Designing a nanobody against an archaeal LmbE family protein

How can a binder cover a greasy patch while satisfying the polar groups around it? This site on an archaeal LmbE family protein combines hydrophobic side chains, a strand offering backbone hydrogen bonds, and charges of both signs. Burying any polar group costs it water, which a well-placed partner must replace. Every structure and outcome here is a computational prediction, and none comes from an assay.

The target sequence is: MNYLFISAHTDDAEFGAGATISRLVEEGNTINVIAFSYCGNKELKDEMRMSCNKLGVNGVILAMNNKVRLFSEVRQGILEVMIGIKKDIDIDTVFTFSKHDIHQDHKVIYEETLRAFKHKTIYGYSFPQNCFSFSSDSFFKVEKKHLDNKIKALQQYKSQRYRLYMSPEFIKSNAIYRGLQAGCKYAECFEVIRQII

The starting nanobody, our first baseline, is: QVQLQESGGGLVQAGGSLRLSCAASGQTFLIVTVGWFRQAPGKEREFVALINFVEGTTYYADSVQGRFTISRDNAETTVYLQMNSLKPEDTAVYYCAADSAAVDDDESDYDYWGQGTQVTVSS

Predicted starting complex, target first:
């Protein structure tokens, strides 16, 4: 199956779904990741490519390098990139931001994802720092090896290691918490925005 | 991945015009930036022009500003370099390059390269 994981800035997809990505790659799926901005930071661009490579991601797109402060200023360009990907790949499932994510750029990506990927399954990331409300609808069970791969991938972001969400301790604790909810040792949790079966 | 093929090179007299084409195939959704570079005999390869598909921005080397125009076909992943008011010093092998990130004029940032097309400008 073909999966698209969407980041607004670098690291969003790996943080939201890194263990799920590792599991899906192991199962023989094709994974592509897009980030809409790396904020003109060449270090972050290179770190994201290394991170996604550690997870076995097929294609990594970094659509903007400039200092566009609000994605709402470039909404049409964002939509056109998403439509272009949909034309080139028969995407089965898209991962994007939660309906409840409070970040302005994440809201734009959420809305354009809905417009671009009509009739596709869409999940939303659980970002505790942004989602003070969140529907814990779908759980992807993962193994320790998938979680270890997520940790290794996030560690490629040397410039971001000071952030709490990059710590192996947080990543493991969050996966154990979601595992308890799912009746397993480790899981990642997603909001179901749309599901087509 | 992505494969690039240049075309449109040839011999032209000074003051003339040529249009180079860069056709992409393979996983073309990966293409965000396309750049043109050139290498004259005995010289280092130098940046000519680039276009970013998402931001819509273009950028040109000082030596070609106002004479060359980079553009893309909206229906396909073909990029053109329109070269006007050609000078003998524009004689070079012209290379098309592409990347999946929004990159600048540094050739080391481009992952995909064509084989080149010869442009010769006679006096």

Numbering runs sequentially along each chain and follows no antibody scheme. All substitutions are in the binder.

Would p.Gln27Glu + p.Phe29Trp strengthen how the binder grips the target? No, the predicted grip is far weaker. In CDR1, Gln27 only grazes target Asn58, but Phe29 rests against target Asn32, Ile61, Asp88 and Ile89. The mutant has no reliable placement. The larger ring may fit poorly, though the added charge could also be responsible.

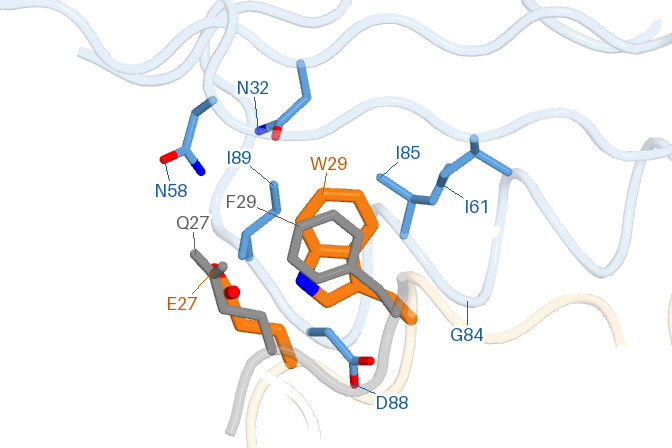
The p.Gln27Glu + p.Phe29Trp site near target Asn58, Ile61, Asp88 and Ile89, with old side chains gray, new ones orange and target residues blue. Here and below, any dashes link polar atoms that lie close in one sampled model; the text goes by what most predictions agree on, which may be fewer bonds.

Does p.Ala102Met improve binding, or is it a liability? It is a large predicted liability. Ala102 in CDR3 hydrogen-bonds through its backbone to target Tyr38, Leu62 and Asn65, and touches Met64. Methionine could in principle make the same backbone bonds, so these contacts do not explain why the mutant's position becomes uncertain.

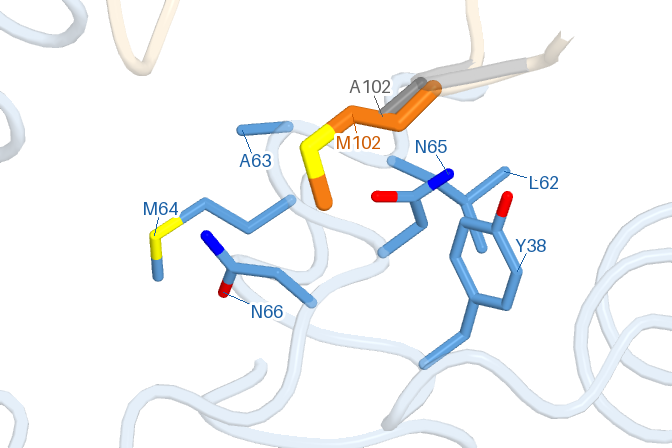
The p.Ala102Met mutant laid onto the baseline pose, near target Tyr38, Leu62, Met64 and Asn65.

Is p.Val103Ala an upgrade over the baseline? No, it is modelled as a steep downgrade, without a dependable pose. Val103 in CDR3 leans on target Lys45. That contact seems too modest to account for the loss, so valine may also help shape the loop.

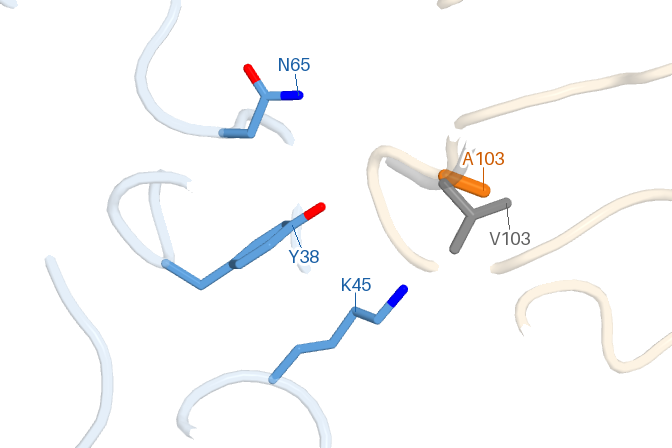
The p.Val103Ala site with target Tyr38, Lys45 and Asn65.

Is binding better after p.Phe53Lys + p.Val54Trp, or not? Better, the prediction says, and this becomes the baseline. In CDR2, Phe53 has no lasting contact, whereas Lys53 forms a salt bridge with target Asp88. Trp54 keeps valine's contacts with target Ala63 and Val81 and reaches Gly84, where the lack of a side chain plausibly leaves room for a broad ring. Either substitution could drive the gain, which comes despite lost hydrogen bonds from binder Phe29 to target Asp88 and binder Glu55 to target Asn66.

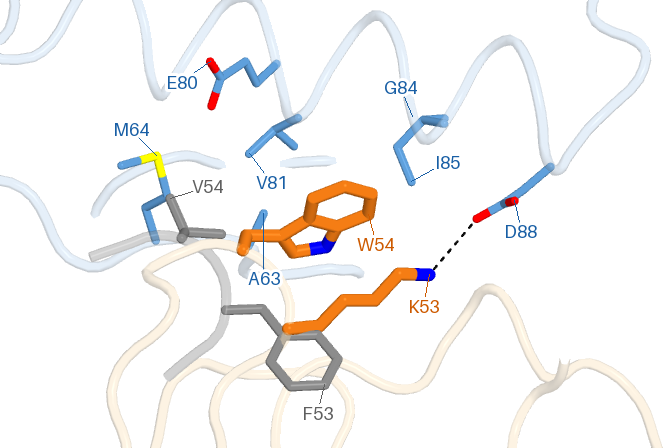
The p.Phe53Lys + p.Val54Trp site with target Ala63, Val81, Gly84 and Asp88.

Would p.Gln27Thr + p.Asp99Arg tighten the grip? No, it is expected to loosen greatly, and no clear pose emerges. In this baseline, Gln27 hydrogen-bonds to target Asn58, and Asp99 in CDR3 pairs with target Arg49. Putting arginine opposite arginine is the likelier problem, although threonine is not tested separately.

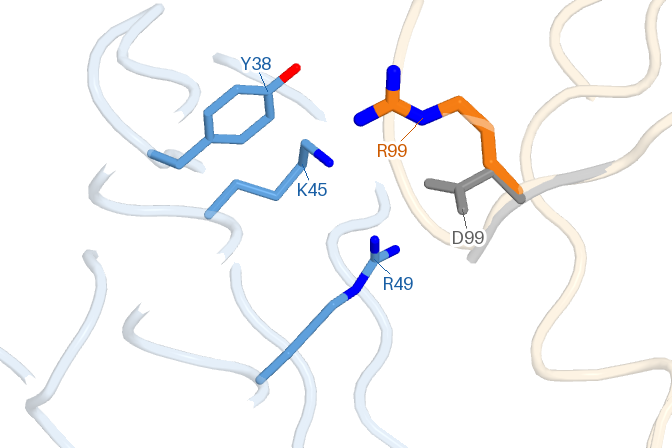
The p.Asp99Arg site, with the mutant laid onto the baseline pose, near target Lys45 and Arg49.

Does p.Leu30Phe + p.Val32Gly help binding or hurt it? It hurts badly in the model, leaving the placement unresolved. In CDR1, Leu30 covers target Gly59 and Ile61, while Val32 meets Ala63. Phenylalanine may crowd the strand, and glycine may leave a gap and loosen the loop.

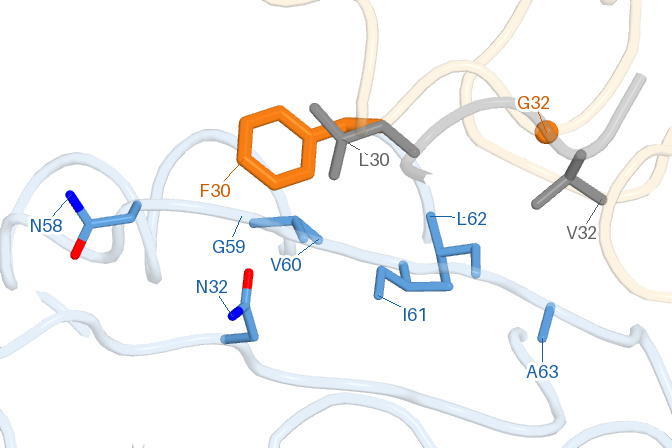
The p.Leu30Phe + p.Val32Gly site with target Gly59, Ile61 and Ala63.

Is p.Ser100Lys an upgrade? No, it is a large predicted downgrade, with no trustworthy pose. Ser100 in CDR3 hydrogen-bonds to target Arg49 and the Val60 backbone, while its own backbone pairs with target Leu62. Lysine probably cannot reproduce the short reach of that hydroxyl, and it brings positive charge toward Arg49.

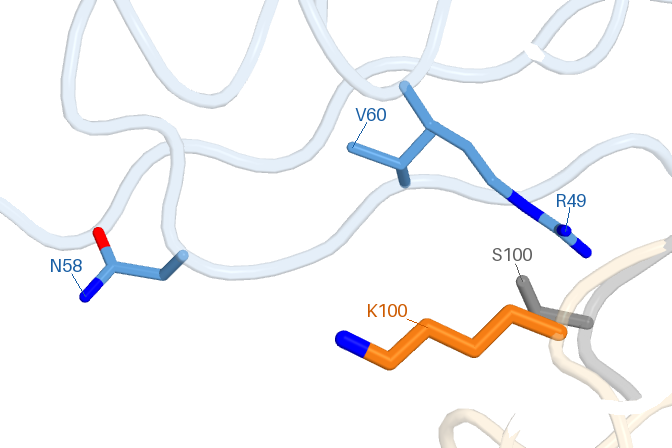
The p.Ser100Lys site with target Arg49, Asn58 and Val60.

Is binding better after p.Ser100Gly + p.Asp111Asn? No, it is computed to be far worse. Gly100 preserves the backbone pairing with target Leu62 but loses the bonds to Arg49 and Val60. Also in CDR3, Asp111 forms a salt bridge with target Arg49, which neutral Asn111 only brushes. Both substitutions take partners from the same arginine, suggesting that it needs polar support.

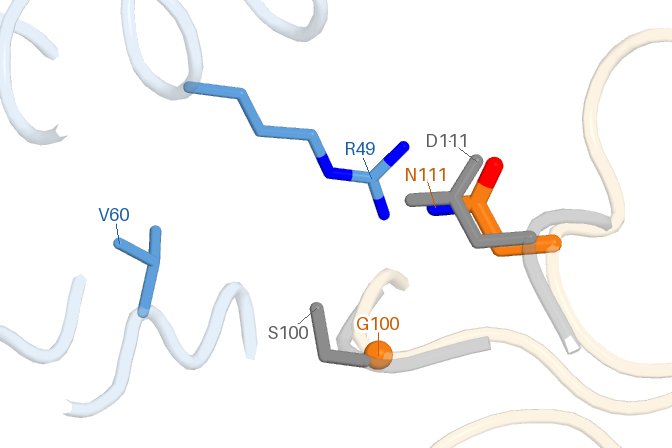
The p.Ser100Gly + p.Asp111Asn site with target Arg49 and Val60.

Would p.Trp54Val + p.Glu55Asp strengthen the grip? No, the modelled grip weakens sharply. Val54 touches target Ala63, Met64 and Val81 but gives up Gly84. Shorter Asp55 loses glutamate's contact with target Met64 and its bond to the Asn65 backbone, and merely skims Val74. The Lys53 salt bridge with target Asp88 also disappears, and new CDR1 contacts apparently cannot compensate.

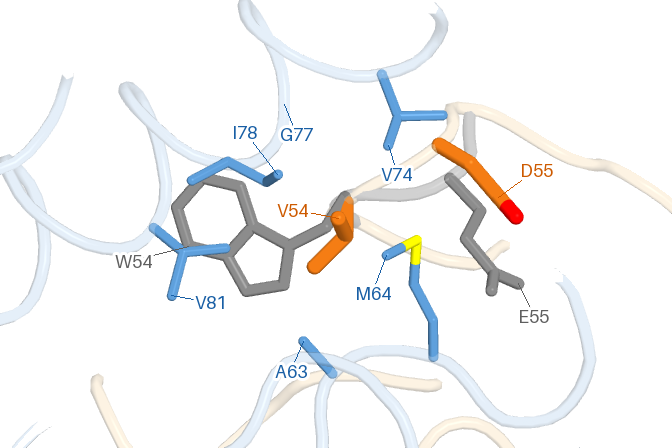
The p.Trp54Val + p.Glu55Asp site, with the old binder laid onto the new pose, near target Ala63, Met64, Val74 and Val81.

Does p.Lys53Asp + p.Asp99Glu improve binding, or is it a liability? It is predicted to be a severe liability, and the binder finds no convincing position. Asp53 replaces the positive partner of target Asp88 with a like charge, a plausible source of repulsion. Glu99 keeps the charge that suits target Arg49 but is longer, and its own effect remains unknown.

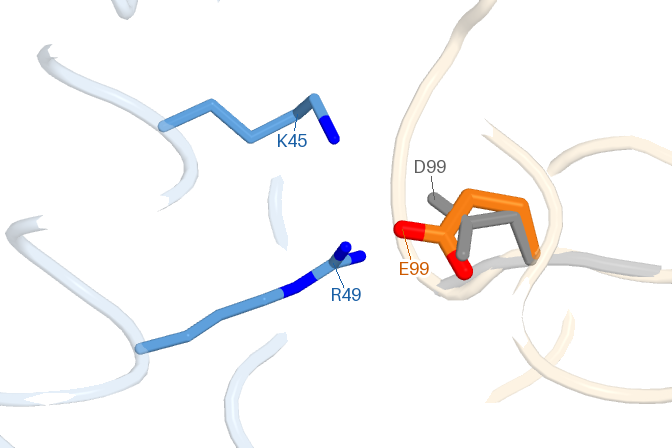
The p.Asp99Glu site, with the mutant laid onto the baseline pose, near target Lys45 and Arg49.

Is p.Ser100His + p.Asp106Met an upgrade? No, it is a computed downgrade. His100 lies against target Arg49 and keeps the Leu62 backbone pairing, but loses serine's bonds to Arg49 and Val60. Binder Phe29 also sheds contacts. In CDR3, Asp106 scarcely reaches target Lys42 and Met106 holds nothing steadily, so the missing hydroxyl seems the stronger explanation.

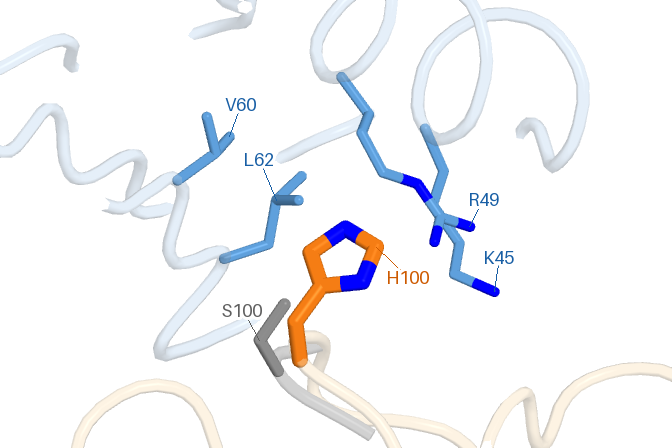
The p.Ser100His site with target Arg49, Val60 and Leu62.

Is binding better after p.Phe29Leu, or not? It is predicted to be much worse. Leucine retains target Ile61, Asp88 and Ile89 and trades Asn32 for Ile85. So similar a footprint hardly explains the drop, though phenylalanine's flat ring may fit this surface more closely.

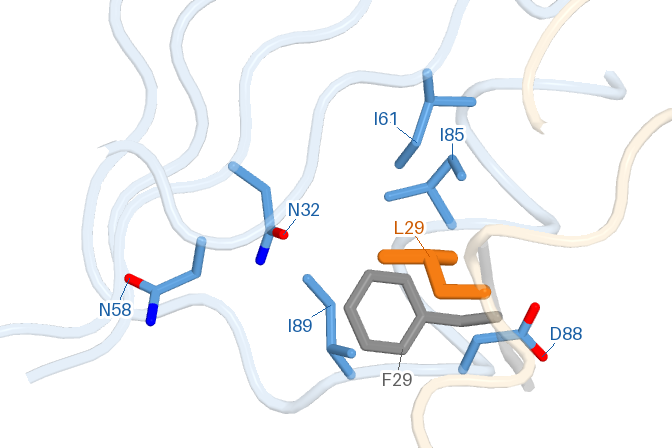
The p.Phe29Leu site with target Asn32, Ile61, Ile85, Asp88 and Ile89.

Would p.Glu55Leu + p.Ala102Gln strengthen the grip? Yes, predicted binding strengthens, and both substitutions enter the baseline. Leu55 gives up the bond to the target's Asn65 backbone but keeps Met64 and adds Gly77 and Val81, a largely nonpolar surface that should suit it. Gln102 repeats alanine's contacts with target Tyr38, Leu62 and Met64. Nearby, binder Asn52 gains a bond to the target's Ala63 backbone, while binder Val103 leaves target Lys45. The contacts point toward leucine, but neither substitution is tested alone.

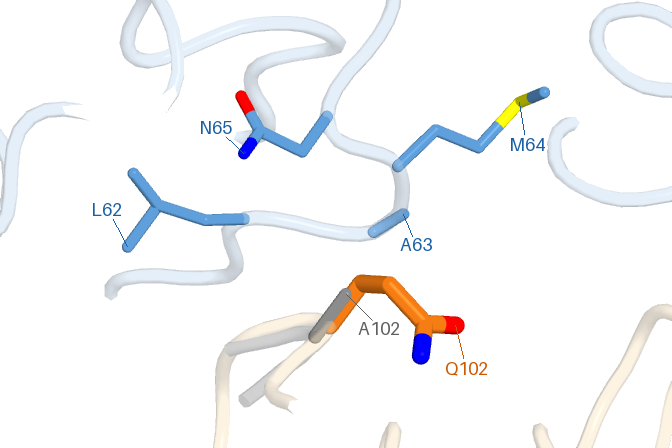
The p.Ala102Gln site with target Leu62, Ala63, Met64 and Asn65.

Does p.Trp54Val + p.Leu55Glu help or hurt? It hurts greatly, according to the prediction. In this baseline, Trp54 spans target Ile61, Ala63, Val81, Gly84 and Ile85 and hydrogen-bonds to Asp88, whereas Val54 reaches only Met64 and Val81. Glu55 trades leucine's packing for a faint touch on target Gly77 and Glu80, the latter a like charge. Together they probably leave too much of the hydrophobic patch uncovered.

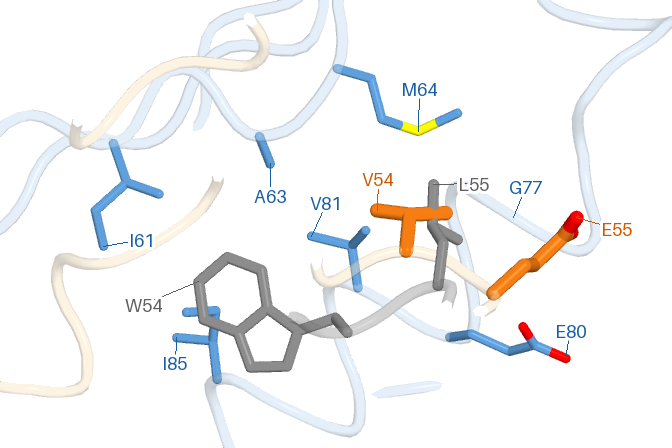
The p.Trp54Val + p.Leu55Glu site with target Ile61, Ala63, Met64, Glu80, Val81 and Ile85.

Is p.Val32Pro + p.Asp106His an upgrade? No, the model makes it a major downgrade. Pro32 only grazes target Leu62 and Ala63, where valine sits against Ala63, and binder Asn52 and Leu55 lose their holds on target Ala63 and Met64, respectively. Neither residue at binder position 106 makes lasting contact, so proline's constrained backbone is the likelier cause.

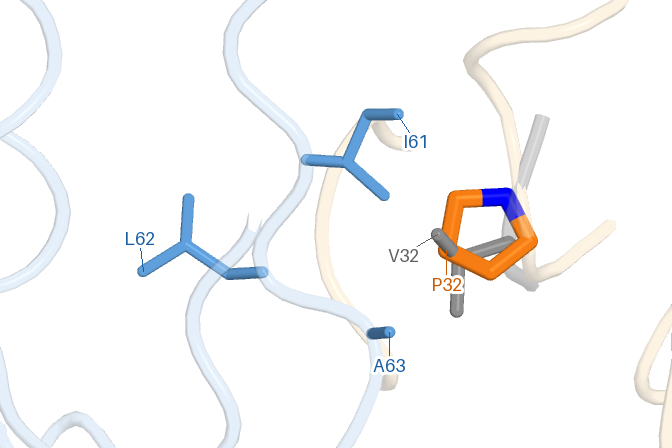
The p.Val32Pro site with target Ile61, Leu62 and Ala63.

Is binding better after p.Asn52His, or not? Better, as computed, and histidine joins the baseline. His52 in CDR2 keeps asparagine's bond to the target's Ala63 backbone, and binder Gln102 gains one to the target's Asn65 backbone. The ring may seat the loops more favorably, though the contacts explain the gain only partly.

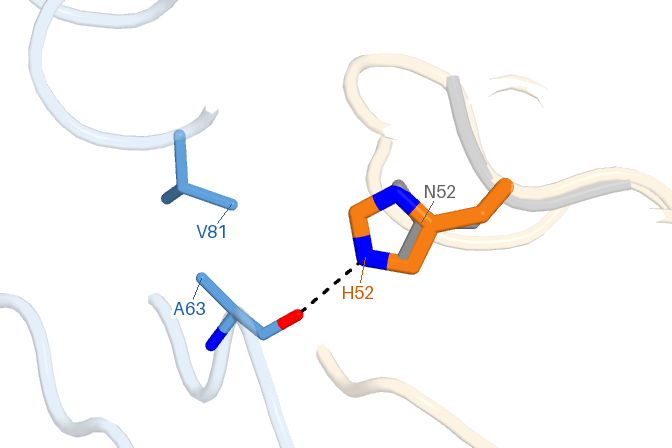
The p.Asn52His site with target Ala63 and Val81.

Would p.Trp54Val + p.Gln102Ala strengthen the grip? No, the expected grip is far weaker. Of tryptophan's broad footprint, Val54 retains only target Val81. Ala102 keeps the contacts with target Tyr38, Leu62 and Met64 but loses the Asn65 bond. The missing ring probably matters more, although the two effects are not separated.

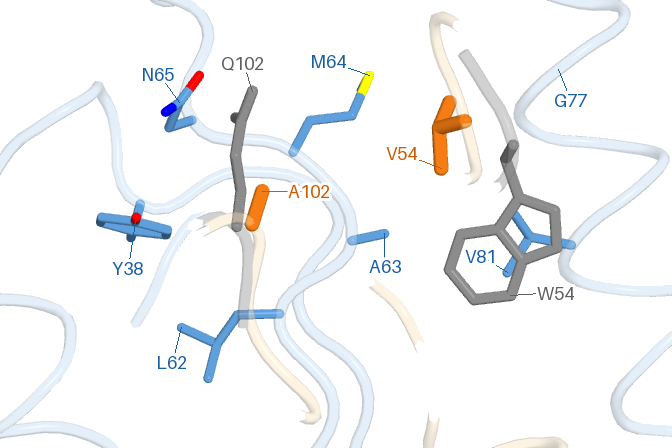
The p.Trp54Val + p.Gln102Ala site, with the old binder laid onto the new pose, near target Tyr38, Leu62, Met64, Asn65 and Val81.

The best design overall carries p.Asn52His + p.Phe53Lys + p.Val54Trp + p.Glu55Leu + p.Ala102Gln. It is predicted to bind far better than the starting nanobody, with a confidently modelled interface.

Its sequence is: QVQLQESGGGLVQAGGSLRLSCAASGQTFLIVTVGWFRQAPGKEREFVALIHKWLGTTYYADSVQGRFTISRDNAETTVYLQMNSLKPEDTAVYYCAADSAQVDDDESDYDYWGQGTQVTVSS

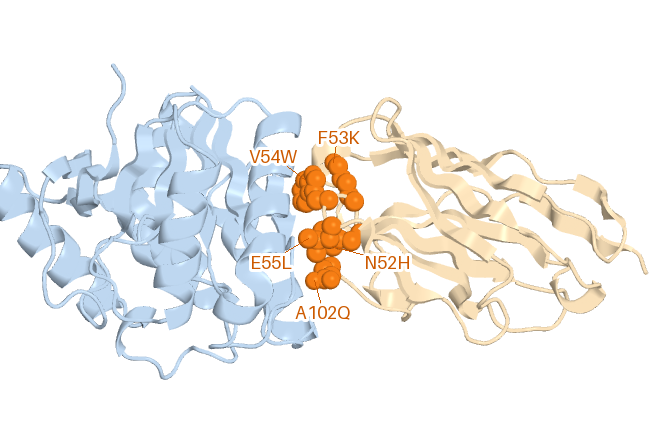
The whole final complex, with the target pale blue, the binder pale orange and side chains that differ from the start as orange spheres.

What, then, does this target want? The predictions favor broad hydrophobic cover from CDR2, with Trp54 reaching from the target's Ile61 and Ala63 to its Val81, Gly84 and Ile85, and Leu55 over target Met64, Gly77 and Val81. Beside them, they favor His52 bonding to the target's Ala63 backbone and a positive residue at binder position 53 facing target Asp88. In CDR1, they favor keeping aromatic Phe29 and aliphatic Leu30 and Val32 along the target strand.

In CDR3, they favor the small hydroxyl of Ser100, backbone pairing from Ser100 and Gln102 to target Leu62, and Val103 left in place. Acidic side chains suit the basic rim, with Asp99 and Asp111 facing target Arg49, and Asp109 facing target Lys42 and Lys45. The predictions disfavor like charges near target Arg49 or Asp88, and, in the binder, a small residue at 54, an acid at 55, glycine or proline at 32, methionine at 102, and the replacements tried at 29 and 100. Many of these lessons rest on paired substitutions, so they are firmer for the combinations than for any one residue.